Nanobody variants against the UPF0147 protein DRN81_01640

The target is the UPF0147 protein DRN81_01640 from Thermoproteota, or possibly one domain of it. Its site is a mostly helical surface that mixes hydrophobic, polar and charged side chains.

Target sequence: METEEKFKEELDRARQILIKIIRDTSVPRNIRRAATDALAALNEEKRTPGVRASTAISYLNEIINDINMPFSTRSQILMCIGVLEQVKD

Starting nanobody (VHH) sequence: QWQLVESGGGLVQAGGSLRLSCTASGFIFRTFLFGWYRQTAGNEREWVAFITGRSNTYYADSVKGRFTISRDNAKNTVYLQMNSLKPEDTAVYYCAAIIFTPRRGVEILEYWGQGTPVTVSS

Predicted structure:
Amino acid sequence: METEEKFKEELDRARQILIKIIRDTSVPRNIRRAATDALAALNEEKRTPGVRASTAISYLNEIINDINMPFSTRSQILMCIGVLEQVKD
Amino acid sequence: QWQLVESGGGLVQAGGSLRLSCTASGFIFRTFLFGWYRQTAGNEREWVAFITGRSNTYYADSVKGRFTISRDNAKNTVYLQMNSLKPEDTAVYYCAAIIFTPRRGVEILEYWGQGTPVTVSS
């Protein structure tokens, strides 16, 4: 609980980025699915924030090199990764 | 005010190496995430490499194992070490700085340098 409160801003910012990607129908389906899985990982209450962040990052890494990745979406994913890296427990 | 200036581009033979530099001025360097991108004529810019505030690195598959991104916070500089260069690496290379907007927590601002041309001859 204290750890979640410590990283609340980072986790909320990452969640918001992921939601924008999921809702953007111009983003290919496999990329939106990876964002959905990352968001679910961030919300896994039985894990520490650090484990949730690292799991989310792993989903995003799987598609960061996708040839169909829109330019702006790649920036959003990279920023999401950069924010989540600050979440260390 | 806020500027990114690339340098280090040039002509090199295939198999050779170049080191690109990107110096940031007017930025709070630690708060930005940095990347290298490249563009060939008639094509969209292609992501090459990215470095986070914690200095973790991410690479496009086409450059993995050959290129290394790094940062020197004391010099406000980001580097791209390019080894084992191929003619396909010929492009104008751009440095980008990426930050969230102050007003909206998830809107992204991107600042770009002028580009530095790299030519790899066969």

All structures and binding outcomes here come from computation, not measurement. Residues are numbered sequentially along each chain, not by an antibody scheme. Every edit is made to the incumbent, the best nanobody so far.

1. Leu33→Ile alters a CDR1 residue that rests on target Met79. The edit is predicted to diminish binding and is dropped. Ile33 touches target Met79 and Gly82, but CDR3 loses a hydrogen bond to target Arg13 and a salt bridge to target Lys20. Branching nearer the backbone may nudge that loop out of position.

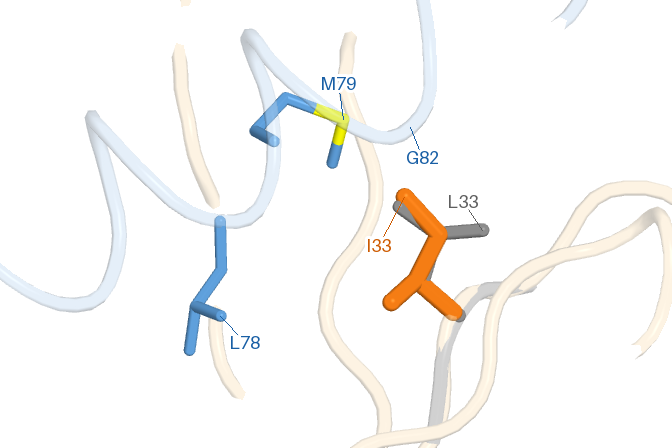
Leu33→Ile is shown with the old side chain in gray, the new one in orange, and target Leu78, Met79 and Gly82 in blue. In every panel, a dashed line is a polar contact in that particular model; a bond that most other predictions lack is treated as absent in the text.

2. Asn56→Arg replaces a CDR2 residue that touches and hydrogen-bonds to target Glu85. The variant is expected to be a weaker binder, so Asn56 stays. Arginine forms a salt bridge with Glu85, yet CDR3 loses contacts with target Arg13 and Lys20. Accommodating the longer side chain may cost more than the charge pair returns.

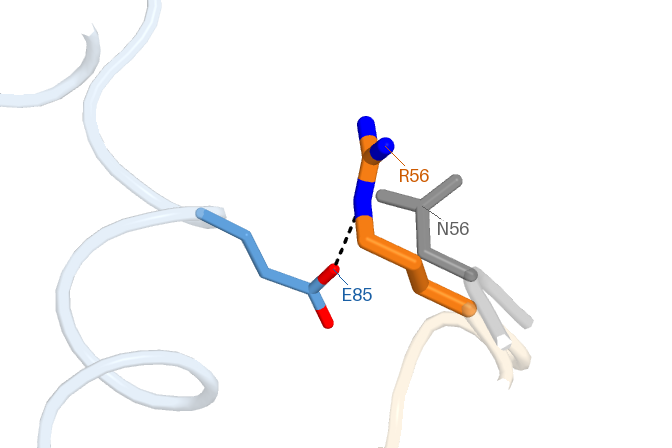
Asn56→Arg is shown beside target Glu85.

3. Gly53→Pro changes a CDR2 position with no consistent target contact. The edit is predicted to boost binding and enters the incumbent. Proline makes no consistent contact either, while binder Thr52 and Arg54 lose touch with target Gly82 and Gln86, respectively. Contacts do not explain the gain, though proline may stiffen the loop in a useful shape.

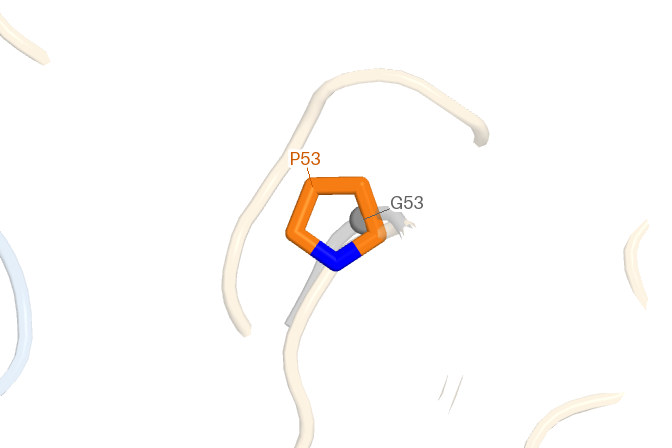
Gly53→Pro is shown with no target residue near enough to draw.

4. Phe50→Met and Tyr59→Asn in CDR2 accompany Phe100→Ile in CDR3. Phe50 lies against target Leu78, the Tyr59 backbone hydrogen-bonds to target Asn65, and Phe100 covers target Arg13, Ile17, Met79 and Val83. The set is expected to reduce affinity sharply and is discarded. Both CDR2 contacts persist, but Ile100 reaches only Ile17 and Met79. Reduced aromatic packing may outweigh a new backbone hydrogen bond from binder Val106 to target Lys20, although no edit is isolated.

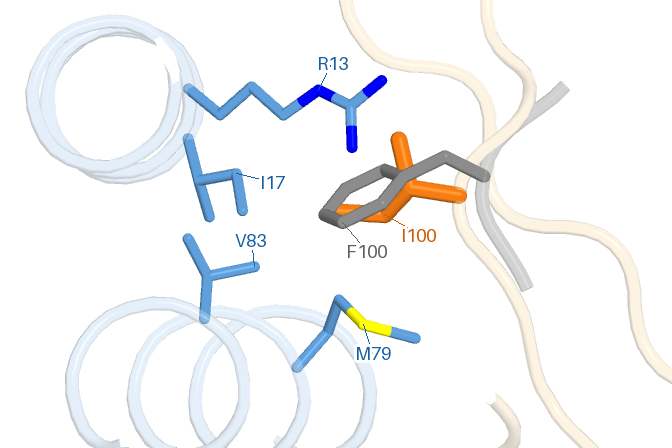
Phe100→Ile is shown with target Arg13, Ile17, Met79 and Val83.

5. Leu33→Phe is combined with Thr52→Tyr and Tyr58→Ala in CDR2. Leu33 meets target Met79, Thr52 and Tyr58 hydrogen-bond to target Glu85, and Tyr58 also leans on target Ile81. The edits are predicted to impair binding severely, and the incumbent stands. The variant cannot be placed reliably on the target, so crowding by the new rings and disrupted bonding to Glu85 are only possible explanations.

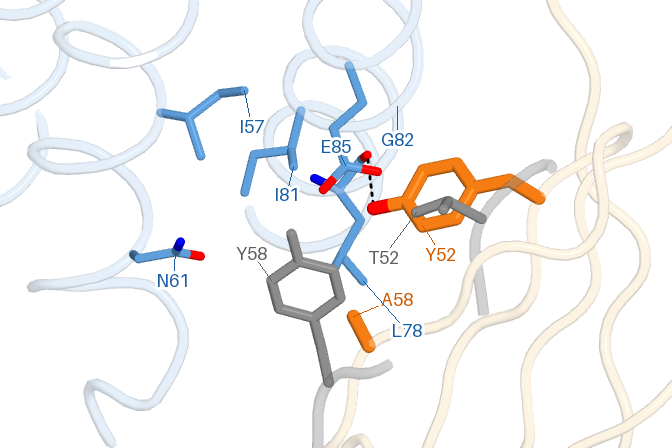
Thr52→Tyr and Tyr58→Ala are shown with target Ile57, Asn61, Leu78, Ile81, Gly82 and Glu85.

6. Asn56→Arg recurs, now alongside Pro53, again replacing a hydrogen-bond partner of target Glu85. This variant is expected to be a much weaker binder and is not kept. No dependable complex emerges, but the result agrees with variant 2 in suggesting that arginine fits poorly here despite its complementary charge.

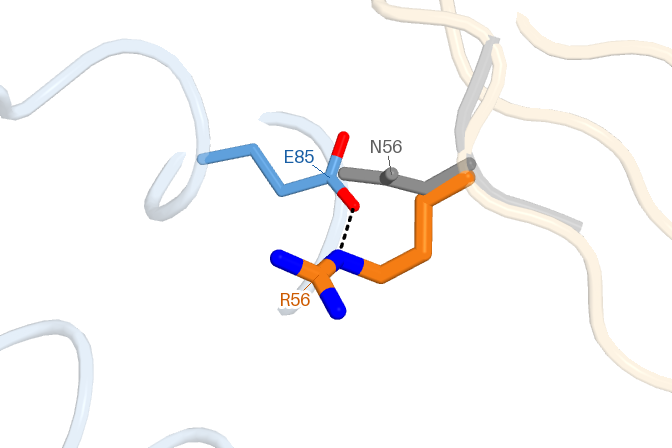
Asn56→Arg is drawn with target Glu85.

7. Arg54→Lys in CDR2 joins Phe100→Tyr and Gly105→Thr in CDR3. Arg54 lies along target Glu85 and Lys88, Phe100 covers its patch around target Met79, and the Gly105 backbone hydrogen-bonds to target Arg13. Together the edits are predicted to diminish binding greatly, and none is retained. Lys54 loses Lys88, Tyr100 loses target Ile17, and Thr105 merely grazes target Gln16. Framework contacts also thin, although binder Val106 gains a backbone bond to target Lys20. Several small losses may add up.

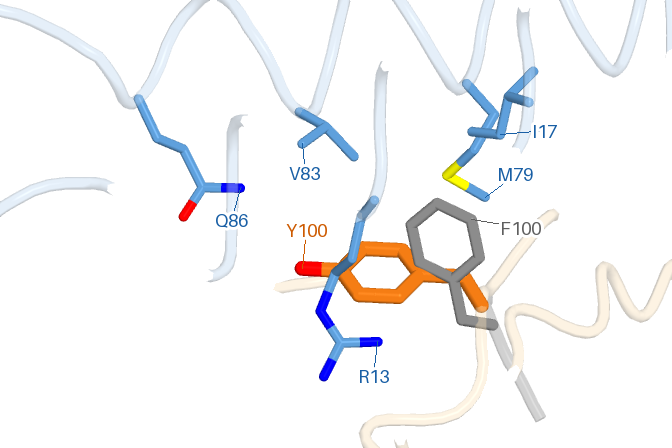
Phe100→Tyr is shown with target Arg13, Ile17, Met79, Val83 and Gln86.

8. Val106→Ser changes a CDR3 residue nestled against target Arg13, Gln16 and Ile17. The edit is expected to reduce affinity steeply, so valine remains. The modelled placement is too uncertain to assign contacts. A small polar side chain may be unable to hold this part of the loop against the helix.

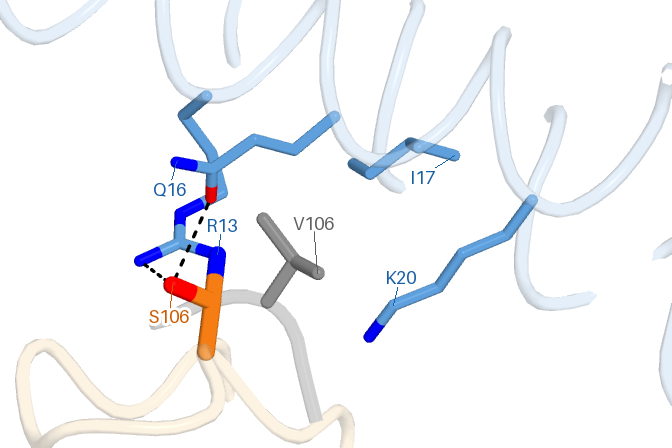
Val106→Ser is shown with target Arg13, Gln16, Ile17 and Lys20.

9. Asn56→Ser, Phe100→Val and Ile108→Glu come together. Asn56 bonds to target Glu85, Phe100 spans target Arg13, Ile17, Met79 and Val83, and Ile108 in CDR3 sits on target Gln76 and Met79. A far weaker binder is expected, leaving the incumbent in place. Ser56 keeps the hydrogen bond, but Val100 touches only Val83 and Glu108 finds no lasting partner, while binder Pro102 now meets target Glu9. Uncovering the hydrophobic Met79 is a plausible shared cause.

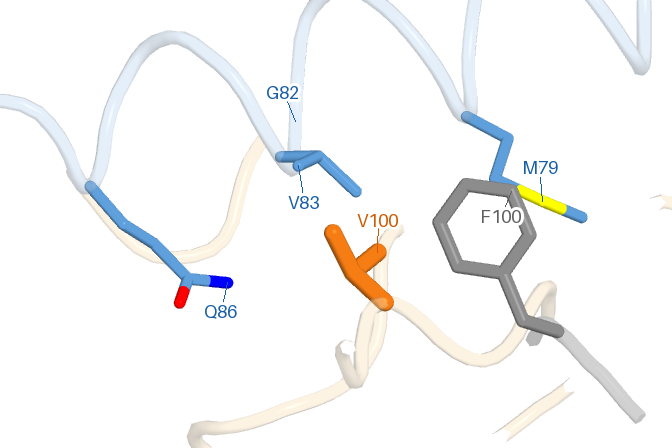
Phe100→Val is shown with target Met79, Gly82, Val83 and Gln86, with the old binder laid onto the new pose.

10. Ile108→Val trims the side chain that sits on target Gln76 and Met79. The edit is expected to enhance affinity and is carried forward. Val108 keeps those contacts and adds target Ser75, while binder Leu33 reaches target Gly82 and binder Glu110 reaches target Phe71. A smaller but still hydrophobic residue may let the surfaces settle closer.

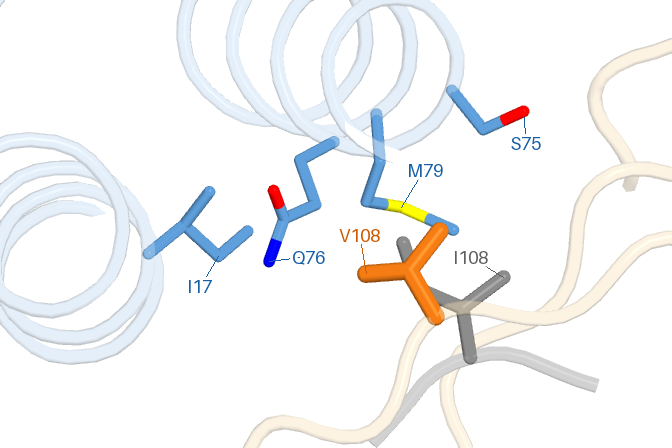
Ile108→Val is shown with target Ile17, Ser75, Gln76 and Met79.

11. Leu33→Asp, Tyr58→Ala and Ile99→Leu span all three CDRs. Leu33 touches target Met79 and Gly82, Tyr58 engages target Ile81 and Glu85, and Ile99 only brushes Met79. The combination is predicted to impair binding heavily and is set aside. It yields no trustworthy binding geometry. Variant 5 shares Tyr58→Ala, which hints that the tyrosine matters, but neither variant separates it from other edits.

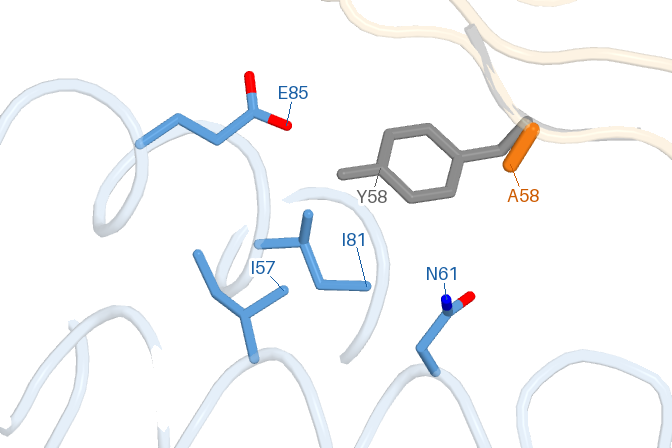
Tyr58→Ala is shown with target Ile57, Asn61, Ile81 and Glu85, with the variant laid onto the earlier design's pose.

12. Phe100→Leu replaces a ring that now contacts target Arg13 and Met79. This edit is predicted to diminish binding substantially, and phenylalanine stays. Leucine touches the same residues, so the contacts leave the loss unexplained. It may lack a favorable interaction with the arginine's positive charge that an aromatic face can supply.

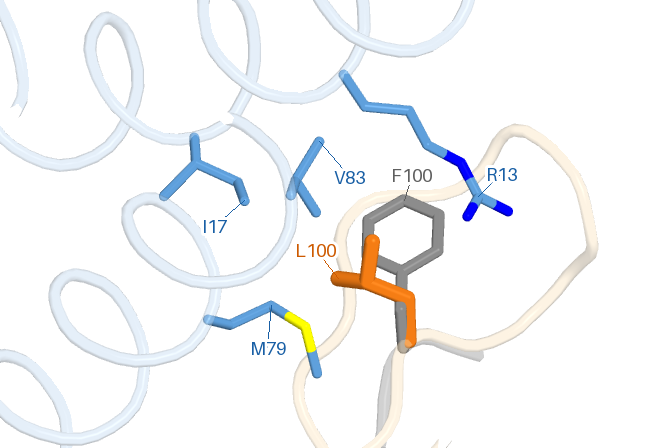
Phe100→Leu is shown with target Arg13, Ile17, Met79 and Val83.

13. Arg54→Gly removes a side chain that hydrogen-bonds to the backbone of target Glu85 and lies against the like-charged target Lys88. The variant is expected to be a much weaker binder and is dropped. Gly54 scarcely reaches Glu85, and the framework loses contacts with target Leu78 and Asn65. Arginine's bonding and packing apparently outweigh any repulsion.

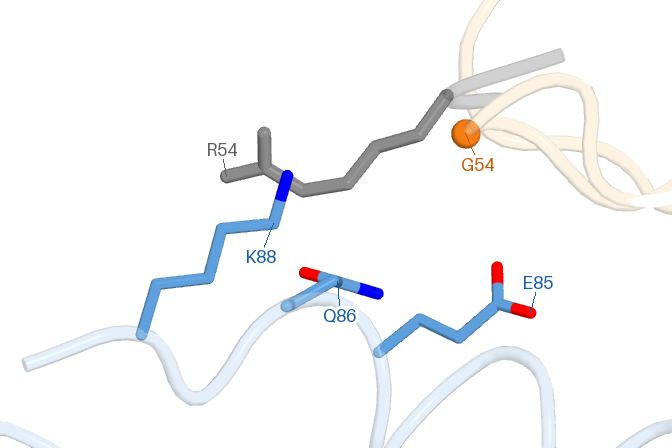
Arg54→Gly is shown with target Glu85, Gln86 and Lys88.

14. Leu33→Gly, Phe100→Glu and Val106→Glu are made together. Leu33 touches target Met79 and Gly82, Phe100 target Arg13 and Met79, and Val106 target Gln16 and Lys20. The set is predicted to improve binding, and the variant becomes the incumbent. Gly33 has no persistent contact, Glu100 forms a salt bridge with Arg13 while still touching Met79, and the Glu106 backbone hydrogen-bonds to Lys20. Acidic residues probably suit this basic patch, but no single edit can be credited.

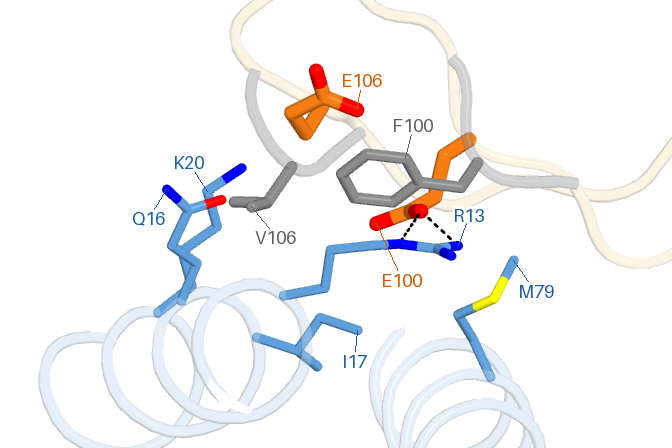
Phe100→Glu and Val106→Glu are shown with target Arg13, Gln16, Ile17, Lys20 and Met79.

15. Phe50→Val, Tyr59→Gly and Gly105→Tyr alter a ring resting on target Leu78 and residues whose backbones bond to target Asn65 and Lys20, respectively. The edits are expected to reduce affinity greatly and are not adopted. Val50 still meets Leu78, but both backbone bonds fade to glancing contacts, and binder Tyr58 loses its bond to target Glu85. Moving glycines into and out of the loops may distort their backbones.

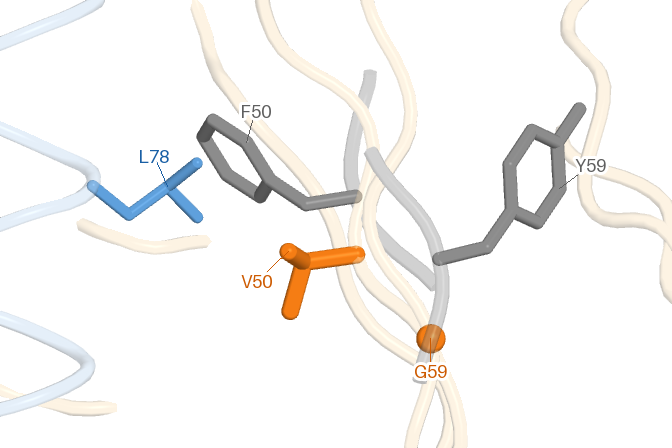
Phe50→Val and Tyr59→Gly are shown with target Leu78.

16. Pro53→Tyr replaces a residue that now just skims target Gly82 and Gln86. The edit is predicted to impair binding strongly, so proline is retained. Tyr53 makes no stable contact. Binder Arg30 and Phe32 gain contacts, but binder Thr52, Gly105 and Glu110 lose ones to target Gly82, Lys20 and Phe71, respectively. As in variant 3, proline seems to act through loop shape.

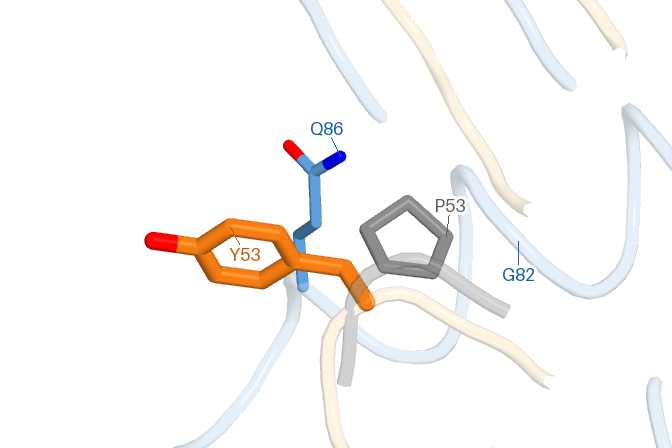
Pro53→Tyr is shown with target Gly82 and Gln86.

The best design is variant 14, which carries Leu33→Gly, Gly53→Pro, Phe100→Glu, Val106→Glu and Ile108→Val. It is expected to be a far stronger binder than the starting nanobody, and its interface is modelled with confidence.

Final sequence: QWQLVESGGGLVQAGGSLRLSCTASGFIFRTFGFGWYRQTAGNEREWVAFITPRSNTYYADSVKGRFTISRDNAKNTVYLQMNSLKPEDTAVYYCAAIIETPRRGEEVLEYWGQGTPVTVSS

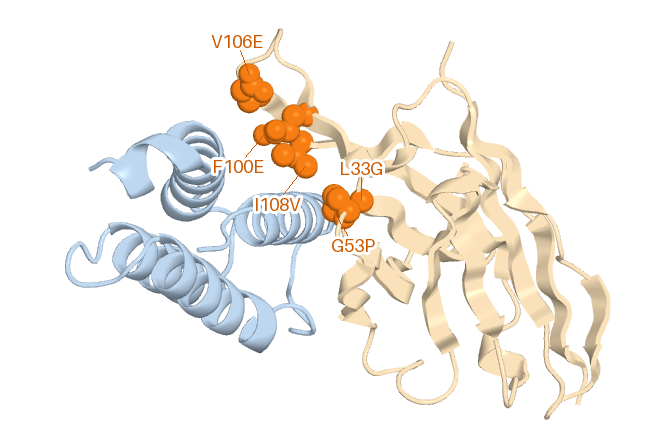
The final complex is shown with the target in pale blue, the binder in pale orange, and side chains that differ from the start as orange spheres.

The predictions favor a binder that covers the target's hydrophobic center. Binder Tyr37 and Trp112 lie on target Phe71, binder Trp47 and Phe50 on target Leu78, and binder Ile98 and Val108 on target Met79, with valine preferred to isoleucine at 108. The Tyr59 backbone and Asp61 of the binder add hydrogen bonds to target Asn65.

In CDR2, they favor proline at 53, arginine at 54, and the neutral hydrogen-bond donors Thr52, Asn56 and Tyr58 around target Glu85. In CDR3, they favor glutamates at 100 and 106 near target Arg13 and Lys20, though only as tested together with binder Gly33, and with Gly105 retained.

Single edits argue against Ile33, Tyr53, Gly54, Arg56, Leu100 and Ser106 in the binder, while the case against replacing Phe50, Tyr58 or Gly105 rests on combined edits. A new salt bridge is not enough in itself, and appears to help predicted binding only when the rest of the interface stays seated.